Engineer: Which surface of the target does this minibinder cover?

Analyst: It covers the sheet face of ubiquitin-like protein 1, a hydrophobic patch bordered by loops and basic side chains.

Engineer: Here is the target: MLIKVKTLTGKEIELDIDPNDKVSRIKERVEEKEGIPPSQQRLIYAGKQMADDKNAESYHLEGGSVLHLVLALRGGSC

And the 73-residue starting binder: DDAGLSPAQLERKYGAEGRRRLARRLAVVSARRQREHRRAFRNFTRTLSELRAGGEREMMMAAHREFLHILAQ

The predicted pose of the binder on its target:
């Protein structure tokens, strides 16, 4: 399925993923395109942060879904 | 402190702080940079609204920090 990952700067990263792909795999695909380590990536779909160990289908992703990417800058959890 | 704020309170706080920081940057940057910063602010406020709806307080903090970083560019 074809999805888009959108950043705060307005970049749109288009990815072709498998429903069985884990979120961690999606982050690896983003790293290939943007050079951002997966550990610094936070993916958001439908207002919820996606967990690395869950599959795309568990979040009900489909073709044309838009994910938002937020960077986990140092100290961002508090 | 931010840890005691509801998602709605965080959205208001970070939106207001972001708007104030944006205004300061717009006063000192070119028209081209102004358009870029306004675009980033629009994306930031949309992201805050989604995260508020989802109750993702830590992600709202992360989005705010990233926006301020973008303004400093």
């Amino acid at each position: 399925m074809l999805i888009k990952v959108k950043t705060l700067t307005g970049k749109e990263i288009e990815l072709d993923i498998d429903p069985n792909d884990k979120v961690s795999r999606i982050k690896e695909r983003v790293e290939e395109k943007e050079g951002i380590p997966p550990s610094q990536q936070r993916l958001i779909y439908a207002g919820k942060q996606m967990a690395d160990d869950k599959n795309a289908e568990s979040y009900h992703l489909e073709g044309g879904s838009v994910l938002h990417l937020v960077l986990a800058l140092r100290g961002g959890s508090c | 402190d931010d840890a005691g704020l509801s998602p709605a309170q965080l959205e208001r706080k970070y939106g207001a702080e972001g708007r104030r920081r944006l205004a300061r940057r717009l006063a000192v940057v070119s028209a081209r940079r102004q358009r870029e910063h306004r675009r980033a602010f629009r994306n930031f406020t949309r992201t805050l609204s989604e995260l508020r709806a989802g109750g993702e307080r830590e992600m709202m903090m992360a989005a705010h920090r990233e926006f301020l970083h973008i303004l400093a560019q």

How do they meet?

Analyst: Binder helices 2 and 3 lie across the target's Leu8, Ile44 and Val70, while their connecting loop reaches target Lys48 and Gln49. All structures and binding changes here are computed predictions, not measurements. Each trial mutates the reference, meaning the best binder so far, and is compared with it.

Engineer: What does E66K do in helix 3?

Analyst: Predicted affinity decreases sharply. Binder Glu66 rests against target Leu8 and Leu71 and hydrogen-bonds to the Leu71 backbone. With lysine, the binder cannot be placed reliably, perhaps because lysine cannot replace glutamate as a hydrogen-bond acceptor.

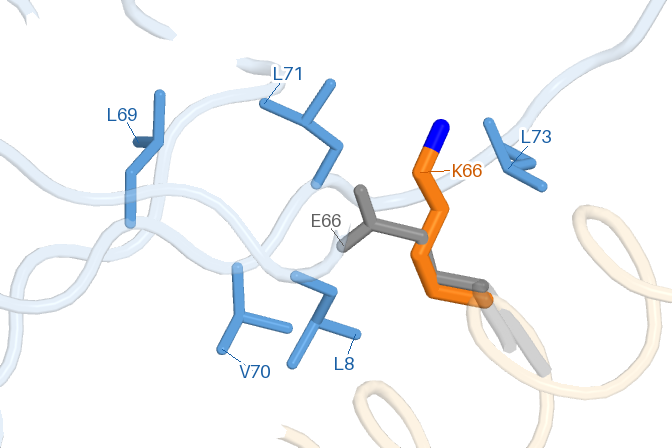
E66K, with the old side chain gray, the new one orange, and target residues including Leu8 and Leu71 blue. The close-ups each come from a single predicted structure, whose polar contacts are dashed; the discussion ignores those that don't recur across predictions.

Engineer: And E56R/E58D, in the loop and helix 3?

Analyst: The pair is predicted to bind much more weakly. Binder Glu56 lies against target Lys48 and hydrogen-bonds to the Gln49 backbone, whereas binder Glu58 has no lasting contact. The variant has no dependable binding geometry. Arginine may repel Lys48, though neither mutation is isolated.

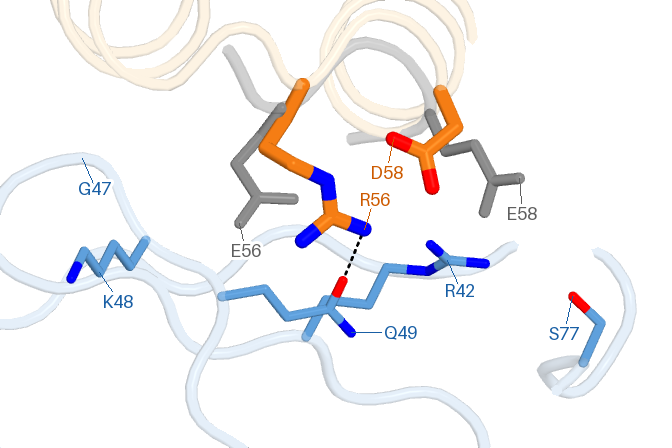
E56R/E58D with target Arg42, Lys48 and Gln49.

Engineer: What about T47V, in helix 2?

Analyst: It is predicted to bind more tightly and becomes the reference. Threonine only grazes target Leu8, His68 and Val70, while valine settles against Leu8 and His68. Swapping a hydroxyl for a methyl preserves the shape and probably suits these largely nonpolar surroundings.

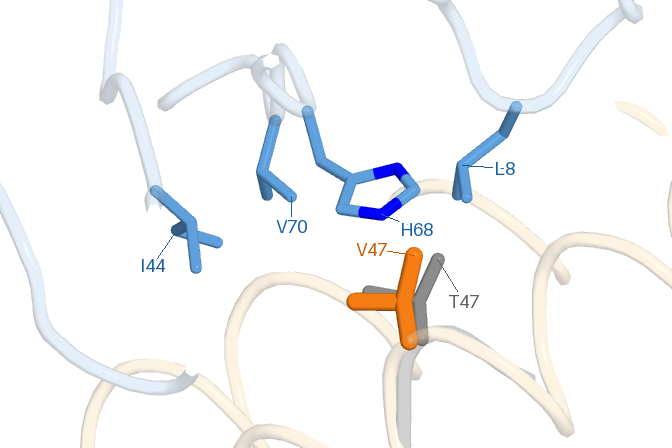
T47V among target Leu8, Ile44, His68 and Val70.

Engineer: How does E50L fare, one helical turn along?

Analyst: Predicted affinity is about the same, so it is not kept. A hydrogen bond to target His68 gives way to leucine packing against that residue, apparently an even trade.

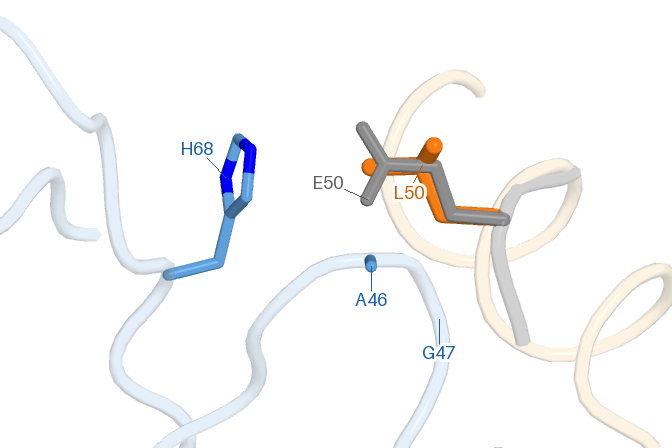
E50L near target Ala46, Gly47 and His68.

Engineer: What happens with A40R/M59S, in helices 2 and 3?

Analyst: It comes out level in the prediction, and the reference stays. Binder Ala40 skims target Leu8, whereas arginine meets target Thr9 and hydrogen-bonds to its backbone. Binder Met59 covers target Arg42, Ile44, Gln49 and Val70; serine instead hydrogen-bonds to Arg42 and Gln49. Among other shifts, binder Asn43 leaves target Leu8 for the Thr7 backbone. New polar contacts may offset lost packing.

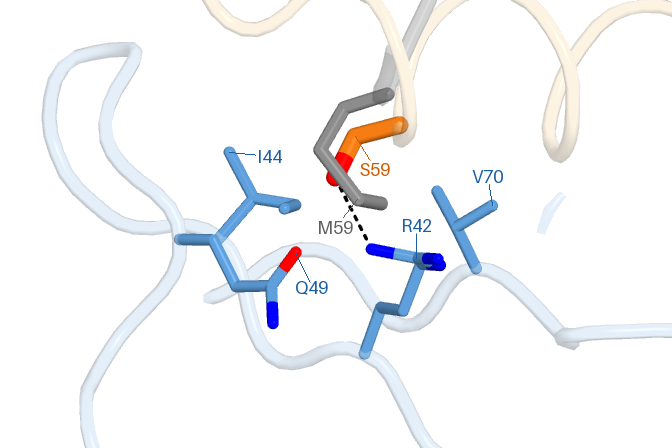
M59S with target Arg42, Ile44, Gln49 and Val70.

Engineer: And E50L/A63L, across the same helices?

Analyst: Predicted binding is essentially unchanged, so neither is carried forward. Binder Leu63 adds target Leu8 to alanine's contact with Val70, but binder Val47 loses Leu8, and position 50 exchanges its hydrogen bond to target His68 for a glancing contact. The larger residue at 63 may simply compete with Val47.

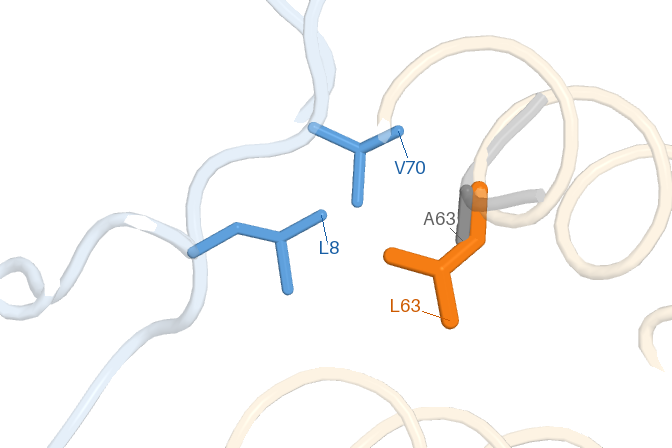
A63L beside target Leu8 and Val70.

Engineer: What comes of E66M/I70R, both in helix 3?

Analyst: It is predicted to destabilize the complex greatly. The reference has binder Glu66 bonded to the target's Leu71 backbone and binder Ile70 against target Leu8 and Thr9. No trustworthy arrangement emerges for the variant. Losing that bond and placing a charge beside Leu8 could both contribute.

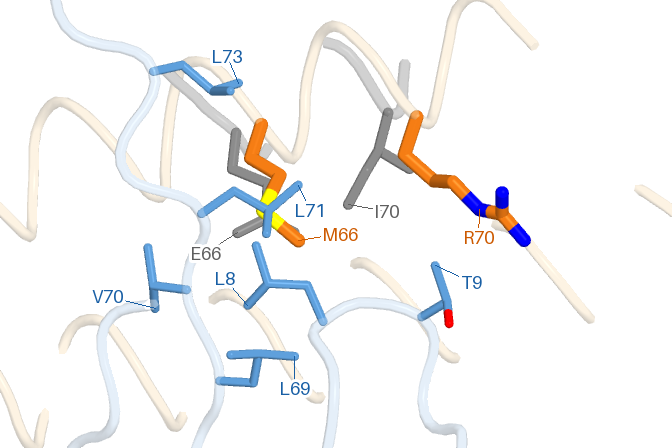
E66M/I70R with target Leu8, Thr9 and Leu71.

Engineer: What does E56A do in the loop?

Analyst: It is predicted to bind worse. Alanine merely brushes target Gly47, giving up glutamate's contact with Lys48 and bond to the Gln49 backbone. Binder Gly54 also loses its backbone hydrogen bond to target Lys48, suggesting that glutamate helps position the loop.

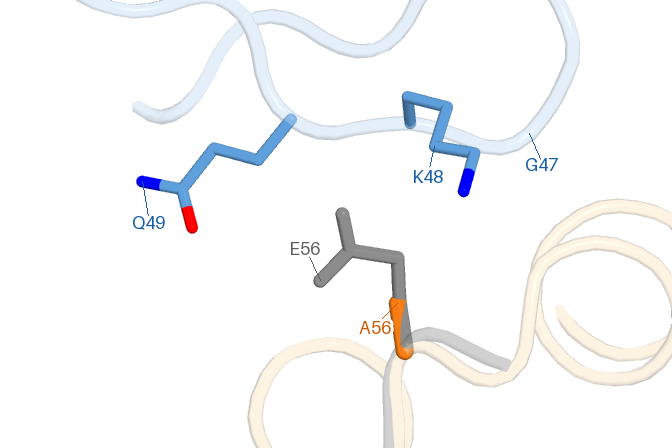
E56A near target Gly47, Lys48 and Gln49.

Engineer: How about M59Q/E66W, in helix 3?

Analyst: It comes out far behind in the prediction. Binder Gln59 loses target Val70 but hydrogen-bonds to Gln49. Binder Trp66 spreads further than glutamate, adding target Thr7, Leu69 and Val70, yet lacks the Leu71 backbone bond. Broader contact may not replace that bond, although either mutation could be responsible.

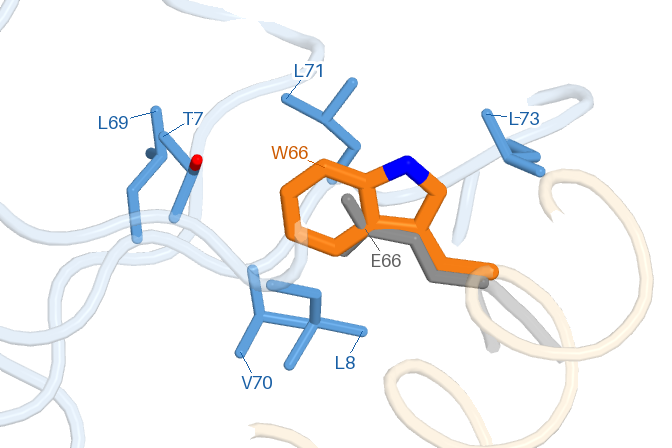
E66W with target Thr7, Leu8, Leu69, Val70, Leu71 and Leu73.

Engineer: And R39K, in helix 2?

Analyst: Predicted affinity holds steady, and the reference keeps arginine. Both side chains only skim target Leu8, Thr9 and Gly10, so a swap that preserves charge probably has little to disturb.

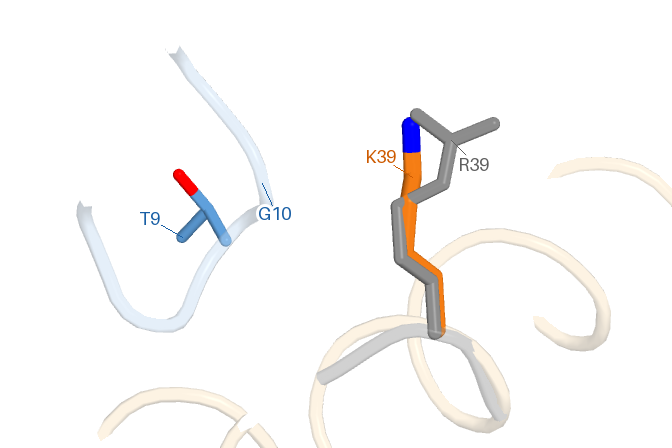
R39K beside target Thr9 and Gly10.

Engineer: What follows from E50L/M59V?

Analyst: Predicted affinity increases, and both mutations enter the reference. Binder Leu50 again replaces a hydrogen bond with packing against target His68. Binder Val59 retains target Ile44, Gln49 and Val70 while dropping Arg42. Since E50L alone is neutral, M59V seems to make the difference, at least alongside Leu50. A compact hydrophobic residue may fit with less flexibility to lose than methionine.

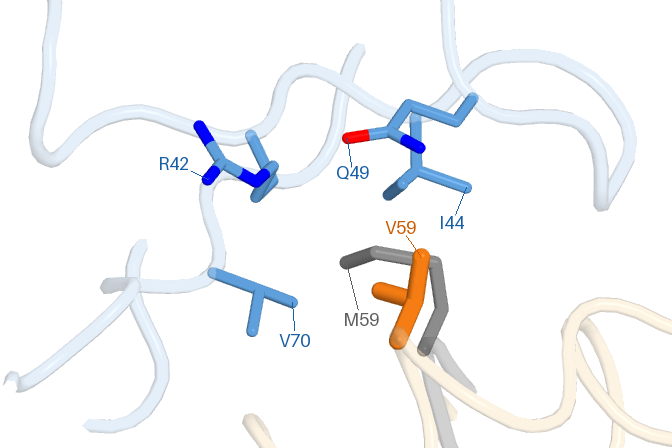
M59V facing target Arg42, Ile44, Gln49 and Val70.

Engineer: What about E56T/R65F, in the loop and helix 3?

Analyst: It is predicted to bind far worse. Binder Thr56 loses target Lys48 and the Gln49 backbone bond, and binder Phe65 hardly reaches target Leu73, where arginine rests. Binder Gly55 gains a backbone bond to target Gly47, but binder Gly54 and Val59 lose target Lys48 and Val70, respectively. The loop changes resemble E56A, though R65F may add to the cost.

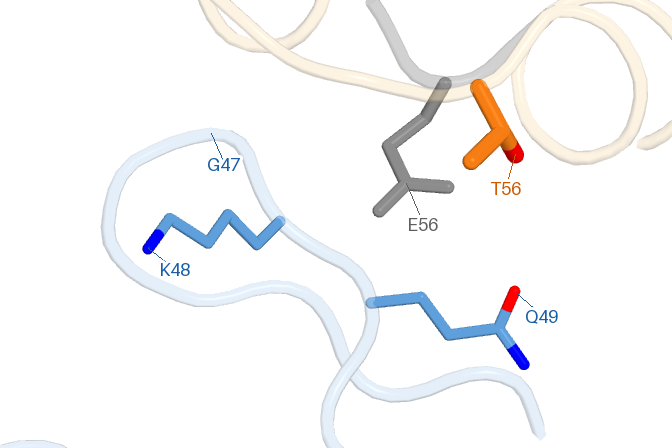
E56T with target Gly47, Lys48 and Gln49.

Engineer: How does H37F/A62I do, in helices 2 and 3?

Analyst: It is predicted to stabilize the complex and becomes the reference. Binder Ala62 scarcely reaches target Val70 and Leu71, whereas isoleucine sits against Val70 and Ala72, plausibly filling space at the patch's edge. Binder position 37 has no persistent target contact either way, so contacts cannot explain any share it has.

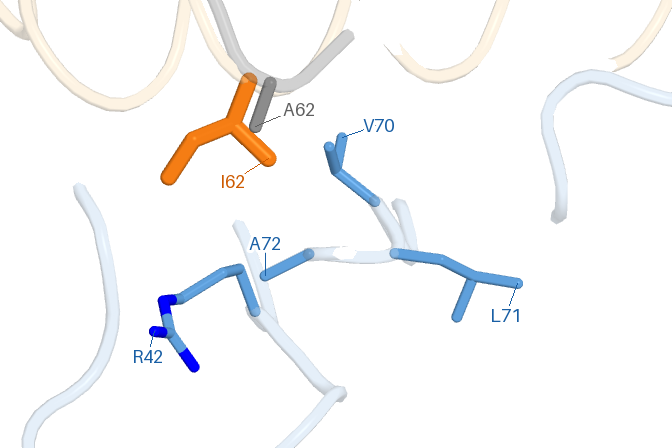
A62I near target Val70, Leu71 and Ala72.

Engineer: And N43M/G54D, in helix 2?

Analyst: Predicted affinity decreases steeply. Binder Met43 touches target Lys6 and Leu8 but loses asparagine's hydrogen bond to the Leu8 backbone. Binder Asp54 meets target Gly47 and forms a salt bridge with Lys48, replacing glycine's backbone bond. The lost bonds may matter, as may glycine's conformational freedom near the helix end; this trial cannot separate them.

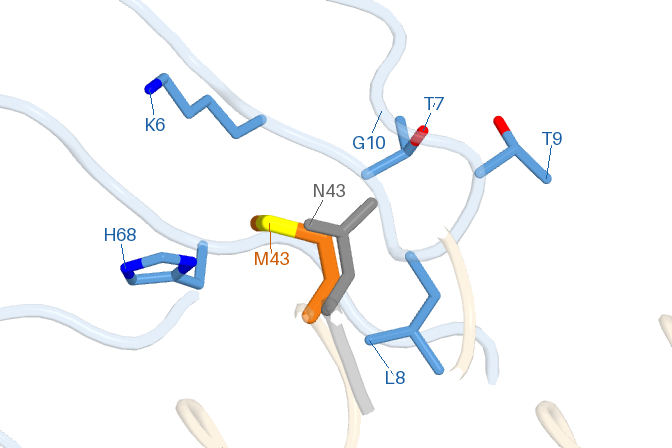
N43M with target Lys6, Thr7, Leu8 and Thr9.

Engineer: What does I62A/H69R do in helix 3?

Analyst: It is predicted to bind more weakly. Binder Ala62 keeps target Ala72 but loses Val70, while binder Arg69 lies against target Leu73 as histidine does. That fits a useful role for isoleucine's bulk, without excluding a cost from H69R.

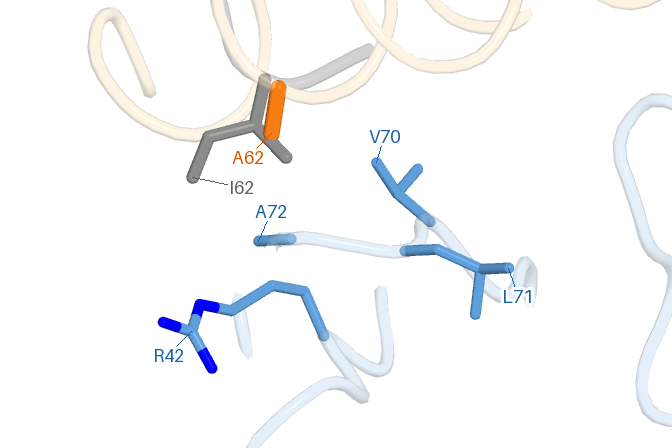
I62A beside target Val70, Leu71 and Ala72.

Engineer: How about L50V/A63R, in helices 2 and 3?

Analyst: It falls far behind in the prediction. Binder Leu50 and Ala63 contact target His68 and Val70, respectively, but the variant's placement is uncertain. A long, charged arginine probably suits the Val70 surface poorly, and valine may fall short of His68.

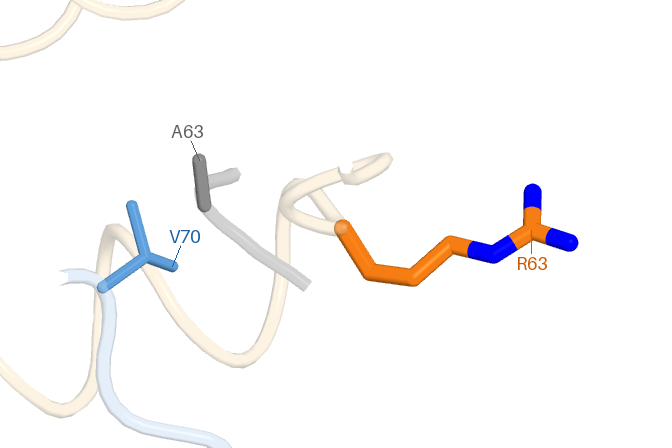
A63R with target Val70, the variant laid onto the earlier design's pose.

Engineer: And E56W/I70N, in the loop and helix 3?

Analyst: It is predicted to bind much worse. It removes both the glutamate that engages target Lys48 and Gln49 and the isoleucine covering target Leu8 and Thr9. No reliable complex is predicted, so the new contacts are unknown, and either loss could matter.

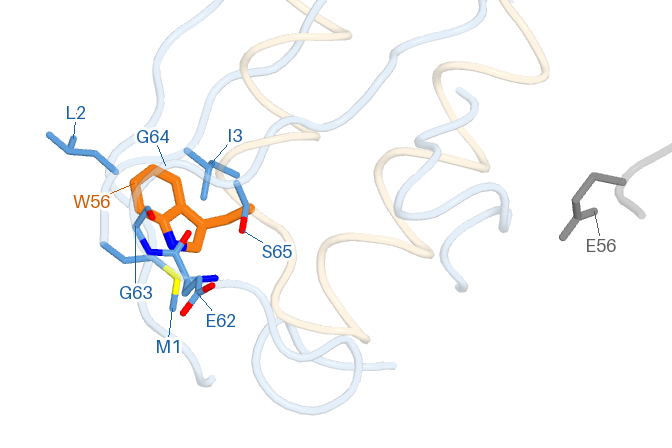
E56W with target Met1, Leu2, Ile3 and Glu62, the variant superimposed on the earlier design's pose.

Engineer: Which design ranks best overall?

Analyst: The one carrying H37F/T47V/E50L/M59V/A62I, which has a confidently modelled interface and is predicted to bind far more tightly than the start.

Its sequence is: DDAGLSPAQLERKYGAEGRRRLARRLAVVSARRQREFRRAFRNFTRVLSLLRAGGEREVMMIAHREFLHILAQ

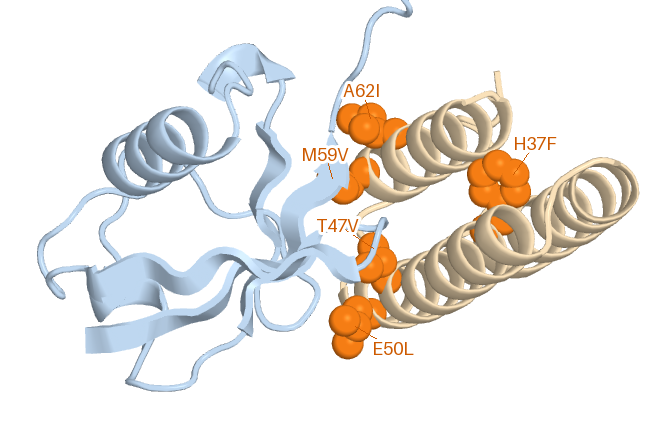
The whole final complex, with the target pale blue, the binder pale orange, and side chains that differ from the start as orange spheres.

Engineer: What does this target want from a binder?

Analyst: The predictions favor aliphatic side chains over the target's Leu8, Ile44, His68 and Val70, notably binder Val47, Val59 and Ile62, with Leu51, Ala63 and Ile70 completing the cover. Binder position 50 accepts glutamate or leucine, and 39 accepts arginine or lysine.

Around that center, they favor polar side chains that hydrogen-bond to the target's backbone: binder Glu56 to Gln49, Glu66 to Leu71 and, less certainly, Asn43 to Leu8. Every variant replacing either of those glutamates is predicted to bind worse, so avoid trading them for bulk or positive charge. Paired mutations also caution against arginine at binder position 63, polar residues at 70 and aspartate in place of Gly54.